# Substitutions in a minibinder against Myosin A tail domain interacting protein

The target was Myosin A tail domain interacting protein from Plasmodium falciparum.

Target sequence: SMESVADIQQLEEKVDESDVRIYFNEKSSGGKISIDNASYNARKLGLAPSSIDEKKIKELYGDNLTYEQYLEYLSICVHDKDNVEELIKMFAHFDNNCTGYLTKSQMKNILTTWGDALTDQEAIDALNAFSSEDNIDYKLFCEDILQ

Starting minibinder: DDEEEERLRRLRRVAAAGKFEIDPAVVERALERFDDDDDDDDDDDDDDDVMDLFANMLNRHWQRLLDRLVERFEAENGEEPTLEELIAIWAAAR

A model of the two together, with the target as the first chain:
């Protein structure tokens, strides 16, 4: 169904429409795409699906999506209100001396404790990939992650 | 704002428990900065954990970043990268 014309128009502003179709065709079987492959495609398109997005679409349509359902899923994944400035402010609450830095231990604890948290290994990997130094410039970290 | 008050209260509890290795004095200063409005609306069921939203946003974009790095490496090299190779790629790209 094309009930969400405004949602699809919003998607068109964020992604290349030809890539949307091409990526679907690459991963589909029997005219449908799994949620895991739809999420992979969303990330290739520059979108940021969450486990909440996946649960929402799974509740509506099950584990495999038609092309129209996939478009609806991609529209959910736009997350156009994500804001690096709010993320930086959140880290700043932990920055005792307003230095602009947090240690890897502090960052790991933040990344592994809340919400749809990273695993310990994912957090360690992300921080080590970002810097070899123990003091992390969390503004740059947020910017690199959200780009 | 009631959501901001609940977030600060949770930060205070976490700091007291020592999970984040945060000086309690820093938590108290943060609470002072956000305690400008005497609004006592107590609808607690909608107090989403701001830290939960924070972590969810980071996780979404971290997975996106990893997928882009893997795809770039595979396009250039014809094989899936090891973790060590992903670390080197991201470090070099910054």
């Amino acid at each position: 169904s094309m009930e969400s014309v405004a949602d699809i128009q919003q998607l068109e502003e964020k992604v290349d429409e030809s890539d949307v179709r091409i990526y679907f065709n690459e991963k589909s079987s029997g005219g449908k795409i799994s949620i895991d492959n739809a999420s992979y495609n969303a990330r290739k398109l520059g979108l940021a699906p969450s486990s909440i997005d996946e649960k929402k679409i799974k509740e509506l349509y099950g584990d495999n999506l038609t092309y129209e359902q996939y478009l609806e899923y991609l529209s959910i994944c736009v997350h156009d209100k994500d804001n690096v400035e709010e993320l930086i402010k959140m880290f700043a609450h932990f920055d005792n001396n307003c230095t602009g830095y947090l240690t890897k231990s502090q960052m790991k604890n933040i990344l592994t404790t809340w919400g749809d948290a990273l695993t310990d290994q994912e957090a360690i990997d992300a921080l080590n990939a970002f810097s070899s130094e123990d003091n992390i410039d969390y503004k740059l970290f947020c910017e690199d992650i959200l780009q | 704002d009631d959501e901001e008050e609940e977030r600060l209260r949770r930060l205070r509890r976490v700091a007291a428990a020592g999970k984040f290795e945060i000086d309690p004095a820093v938590v108290e200063r943060a609470l002072e900065r956000f305690d400008d409005d005497d609004d006592d609306d107590d609808d607690d069921d909608d107090d989403d954990d701001v830290m939960d939203l924070f972590a969810n946003m980071l996780n979404r974009h971290w997975q996106r970043l990893l997928d882009r790095l893997v795809e770039r490496f595979e396009a250039e090299n014809g094989e899936e990268p090891t973790l060590e190779e992903l670390i080197a790629i991201w470090a070099a790209a910054r």

All structures and binding effects described here were computed, not measured.

## Helix 3 near target Arg43

Trial 1 introduced Asp67Phe into helix 3 of the binder. Asp67 had rested against target Tyr40 and Arg43, forming a salt bridge with the arginine. The predicted binding outcome, relative to the starting design, was a gain, and this variant became the current lead.

Phe67 kept both neighbors and also reached target Lys44, while binder Glu71 lost its salt bridge to that lysine. An aromatic ring can lie against tyrosine and the long carbon stems of arginine and lysine, which may have been worth more than exposed charge pairs.

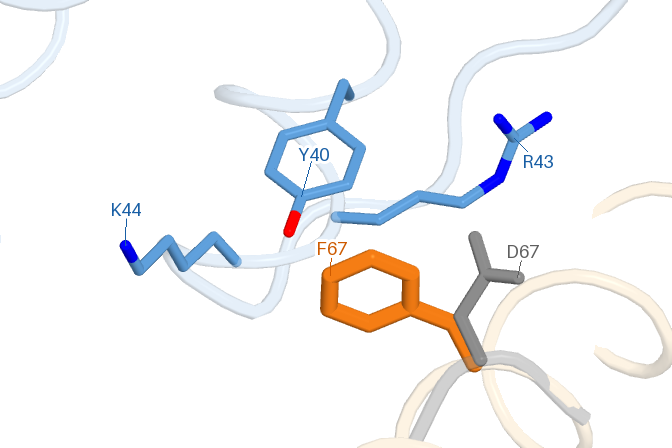
Asp67Phe beside target Tyr40, Arg43 and Lys44, with the old side chain gray, the new one orange and target residues blue. Each close-up shows one of several predicted models, with close polar atoms joined by dashes; the description keeps to bonds found in a majority of the models.

## Helix 1, its following loop and the middle of helix 3

Trial 2 tested Ala16Lys in binder helix 1, where the alanine touched target Trp114. When introduced into the current lead, it had no clear effect on predicted binding and was not kept. Lys16 found no consistent partner, suggesting that the alanine contact contributed little in this design.

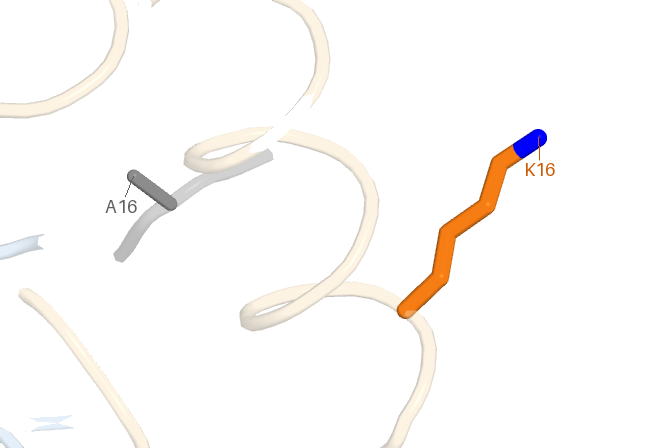
Ala16Lys, with the old binder laid onto the new pose and no target residue close enough to draw.

Trial 3 paired Lys19Asp/Asn59Gln. Binder Lys19, in a loop, had no persistent target contact. Asn59, in helix 3, touched target Asp116 and Leu118 and hydrogen-bonded to the former, including its backbone. Together, the substitutions left modelled binding about as it was, and the lead stood.

The binder shifted, and Asp19 formed hydrogen bonds with target Ser105, Gln106 and Asn109. The longer Gln59 still touched Asp116 but no longer hydrogen-bonded to it. Gains at one site may have offset losses at the other.

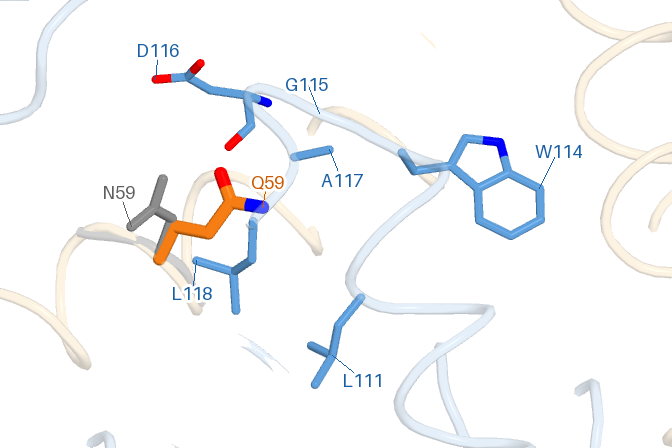
Asn59Gln among target Leu111, Trp114, Gly115, Asp116, Ala117 and Leu118.

Trial 4 made Arg60Pro in helix 3. The arginine had lain against target Ala48, Ser50 and His79 and formed a salt bridge with Asp82. The variant was predicted to bind far less strongly than the current lead and was dropped. No reliable pose emerged. Proline lacks both the charge and the backbone amide hydrogen of arginine, so it probably removed the salt bridge and distorted the helix as well.

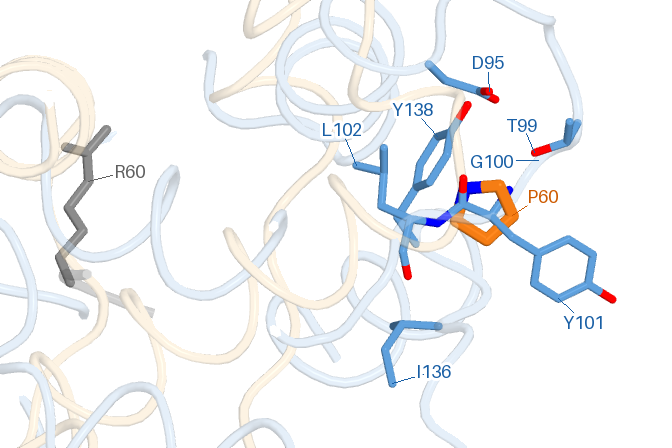
Arg60Pro laid onto the earlier design's pose, with target residues including Asp95, Tyr101, Leu102 and Tyr138.

Trial 5 combined Leu58Tyr/Phe67Leu, both in helix 3. Leu58 had nestled among target Leu87, Phe91 and Leu111, and Phe67 lay on Tyr40, Arg43 and Lys44. Against the current lead, the computed outcome was a loss, and neither substitution was retained.

The placement of the binder was uncertain. Tyrosine may have been too bulky and polar for the hydrophobic pocket, or leucine may have covered less surface than Phe67. The trial could not separate these possibilities.

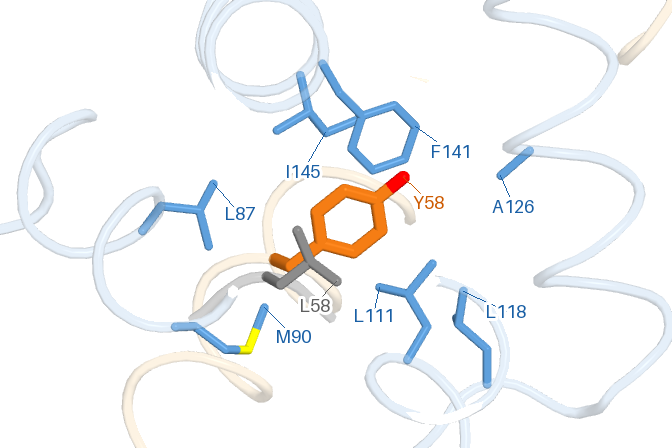
Leu58Tyr with target Leu87, Met90, Leu111, Leu118, Ala126, Phe141 and Ile145.

Trial 6 returned to the loop with Phe20Lys. The phenylalanine had touched target Phe94 and Trp114. The substitution had little effect on expected binding, so the lead was unchanged. In the shifted pose, Lys20 held no lasting contact and binder Arg60 reached target Pro49. The aromatic contacts of this loop were apparently dispensable.

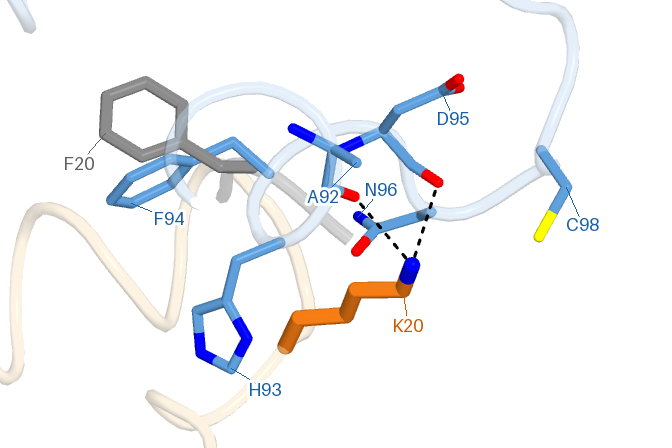
Phe20Lys, with the old binder laid onto the new pose, near target residues including His93, Phe94 and Asp95.

Trial 7 joined Lys19Asn/His61Val. Lys19 lacked a regular partner, whereas His61, in helix 3, touched target Ala48, Ile145 and Leu146 and hydrogen-bonded to Asp82. The pair left predicted binding roughly level with the current lead and was set aside.

Asn19 also stayed unengaged. Val61 gave up the hydrogen bond but sat against target Leu87, Ile145 and Leu146. As the pose moved, binder Arg64 formed a salt bridge with Asp82, which perhaps compensated.

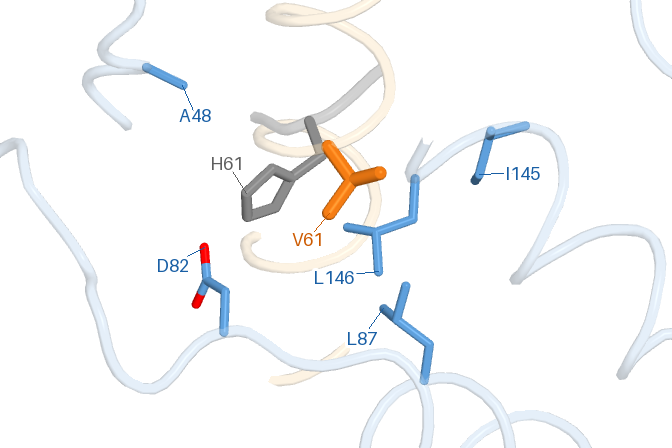
His61Val with target Ala48, Asp82, Leu87, Ile145 and Leu146.

## Helix 3 along target Met90

Trial 8 placed Met51Glu early in helix 3, where methionine contacted target Met90, Phe94 and Trp114. In the prediction, this variant bound far less strongly than the current lead, and it was discarded. It had no dependable pose. A carboxylate pressed into this nonpolar patch would probably lose water without gaining a partner.

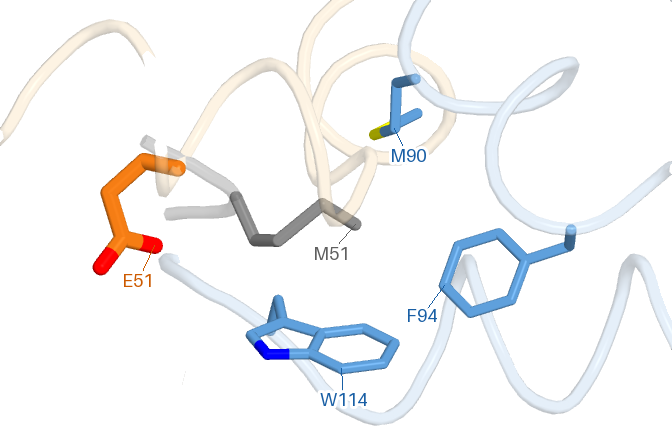
Met51Glu laid onto the earlier design's pose, beside target Met90, Phe94 and Trp114.

Trial 9 tried Met51Leu against the same hydrophobic patch. Compared with the current lead, the modelled outcome was a wash, and methionine stayed. The pose shifted, with Leu51 retaining target Phe94 and Trp114 but not Met90. Taken with the glutamate result, this suggested that nonpolar character mattered more here than exact shape.

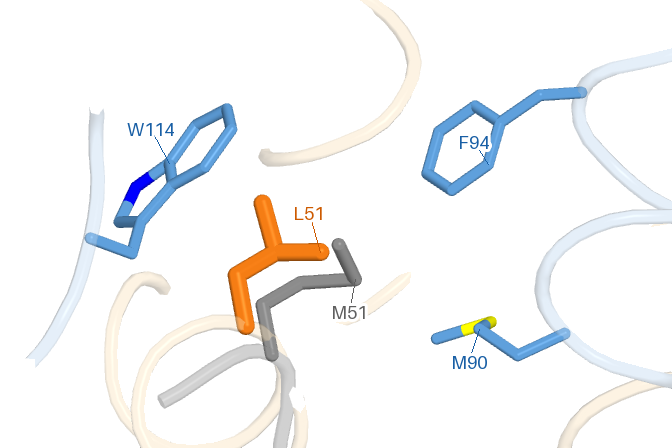
Met51Leu beside target Met90, Phe94 and Trp114.

Trial 10 moved one helical turn along to Phe54Arg. The ring had rested on target Glu86 and Met90. Introducing arginine improved predicted binding, and the variant became the current lead.

Arg54 kept those neighbors, added a salt bridge and a backbone hydrogen bond to Glu86, and touched target Lys89 despite their like charges. Arginine probably suited this mixed site because its stem could cover methionine while its tip paired with glutamate. Binder Ala16, Lys19 and Phe20 also picked up contacts near the target's N-terminus, which complicated that reading.

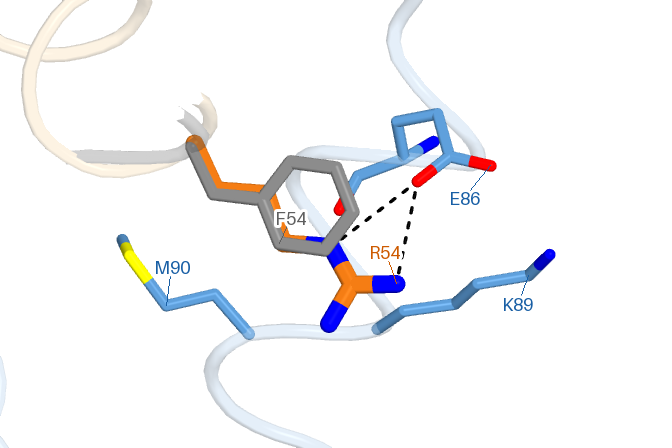
Phe54Arg with target Glu86, Lys89 and Met90.

## Contacts at target Asp82, Gly115 and the N-terminus

Trial 11 tested Arg60Asp, replacing the binder arginine that touched target Ala48, Ser50 and His79 and paired with Asp82. The computed effect was to weaken binding greatly, so the lead kept Arg60. No trustworthy pose was found. Aspartate would face a like charge at Asp82 and is less suited to a helix. Both replacements at this position were consistent with a need for a long, positive side chain on an intact helix.

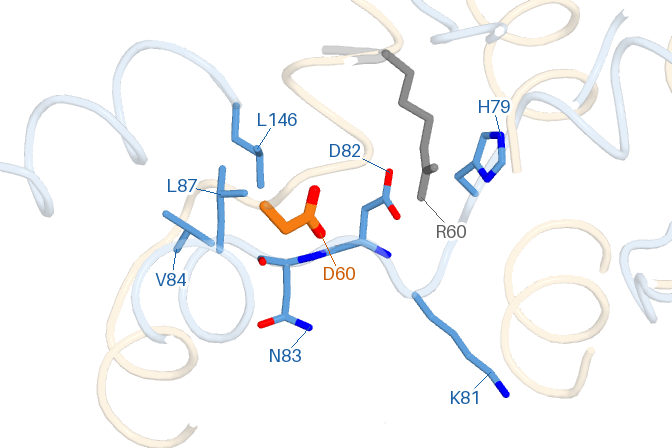
Arg60Asp laid onto the earlier design's pose, with target residues including His79, Lys81, Asp82 and Asn83.

Trial 12 combined Phe20Tyr/Asp52Arg. In the current lead, binder Phe20 lay among target residues including Ile8, Leu11, Val15 and Leu71. Asp52, in helix 3, touched target Gly115 and hydrogen-bonded to its backbone. The variant was expected to bind less strongly and was not carried forward.

The pose changed, leaving Tyr20 only grazing target Asp116. Arg52 stayed against Gly115 without the hydrogen bond. Losing that bond was a plausible cause, but the loop also lost contacts, and neither substitution was tested alone.

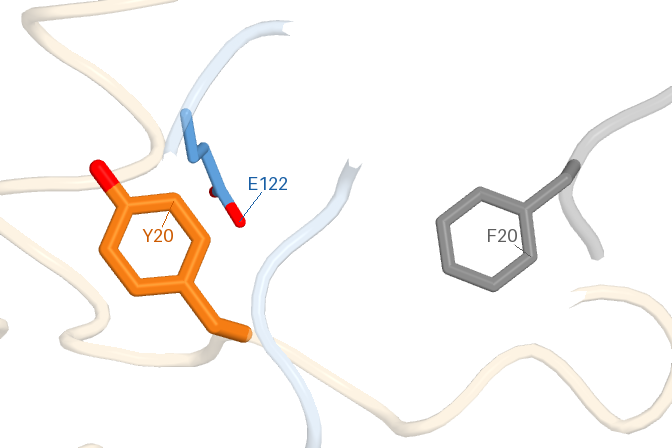
Phe20Tyr, with the old binder laid onto the new pose, near target Glu122.

## The target's C-terminal region and the binder loop

Trial 13 made Ile87Lys in binder helix 4, where isoleucine touched target Ala129. The predicted outcome against the current lead was a gain, and this variant took its place.

Lys87 preserved the Ala129 contact and hydrogen-bonded to target Ser132. Binder Leu83 and Leu86 also settled against Ala129. A flexible chain with a polar tip may have suited this edge of the interface and let the helix sit closer.

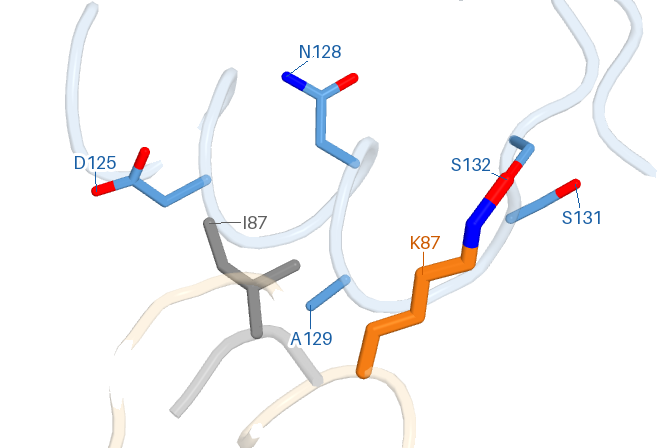
Ile87Lys with target Asp125, Asn128, Ala129, Ser131 and Ser132.

Trial 14 paired Lys19Asp/Leu65Phe. Binder Lys19 now touched target Glu17 and formed a salt bridge with Glu12, while Leu65, in helix 3, touched target Ile145. The pair improved modelled binding and gave the new current lead.

Asp19 hydrogen-bonded to target Thr103 and touched Gln106, and Phe65 spread across Asp144, Ile145 and Gln147. Binder helix 1 gained contacts with target Asn109, Thr113 and Trp114. Either the larger ring or the relocated loop could have helped. Lys19Asp had appeared in the neutral trial 3, but with another partner, so the credit remained undivided.

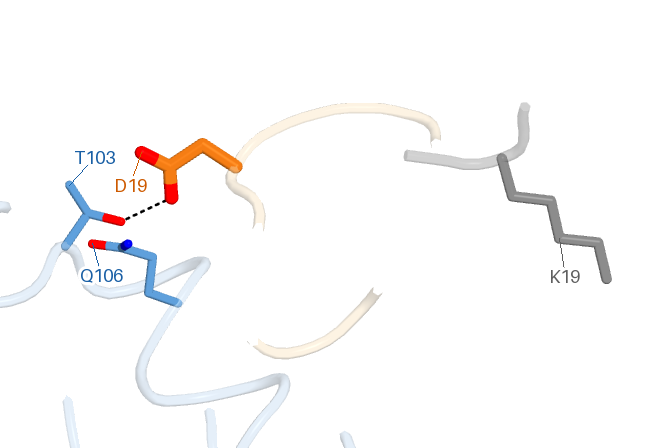
Lys19Asp, with the old binder laid onto the new pose, beside target Thr103 and Gln106.

Trial 15 tested Lys87Tyr. In the current lead, the lysine lay on target Asn128 and Ala129, without its earlier hydrogen bond. The substitution sharply weakened predicted binding and was rejected.

Tyr87 touched target Asp125 and Ala129, while binder Arg12, Arg13 and Ala16 lost contacts. A rigid ring may have fitted less easily than isoleucine or lysine, though the local contacts did not explain so large a loss.

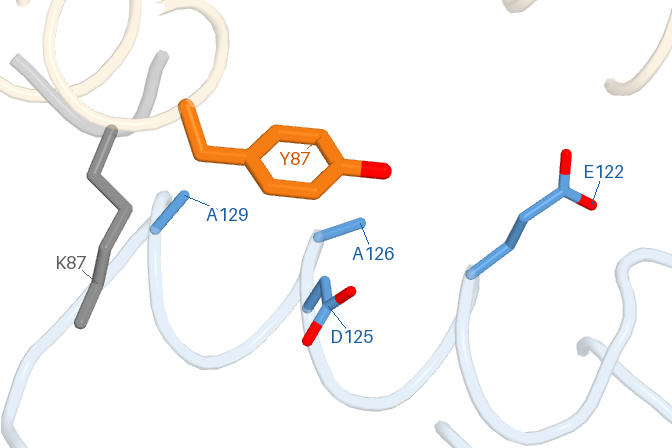
Lys87Tyr, with the old binder laid onto the new pose, near target Glu122, Asp125, Ala126 and Ala129.

## The interface as a whole

The best design came from trial 14 and carried Lys19Asp/Phe54Arg/Leu65Phe/Asp67Phe/Ile87Lys. It was predicted to bind far better than the starting design, with a confidently modelled interface.

Final minibinder: DDEEEERLRRLRRVAAAGDFEIDPAVVERALERFDDDDDDDDDDDDDDDVMDLRANMLNRHWQRFLFRLVERFEAENGEEPTLEELKAIWAAAR

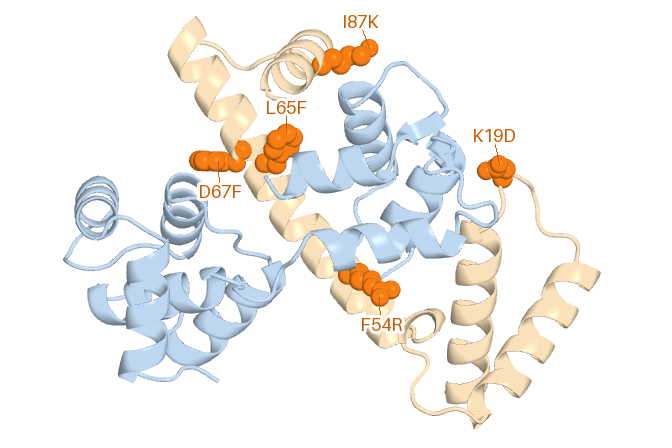
The final complex, with the target pale blue, the binder pale orange and side chains that differ from the start as orange spheres.

The predictions favored an interface carried by binder helix 3. They favored a nonpolar side chain at position 51 against target Phe94 and Trp114, arginine at 54 beside target Glu86, arginine at 60 beside target Asp82, and phenylalanine at 67 over target Tyr40, Arg43 and Lys44. In helix 4, lysine was preferred at 87, next to target Ala129. Support for binder Asp19, Asp52, Leu58 and Phe65 came from paired substitutions and was less certain, while positions 16 and 20 tolerated lysine in an early lead.

The computed results argued most strongly against glutamate at binder position 51, proline or aspartate at 60, and tyrosine at 87.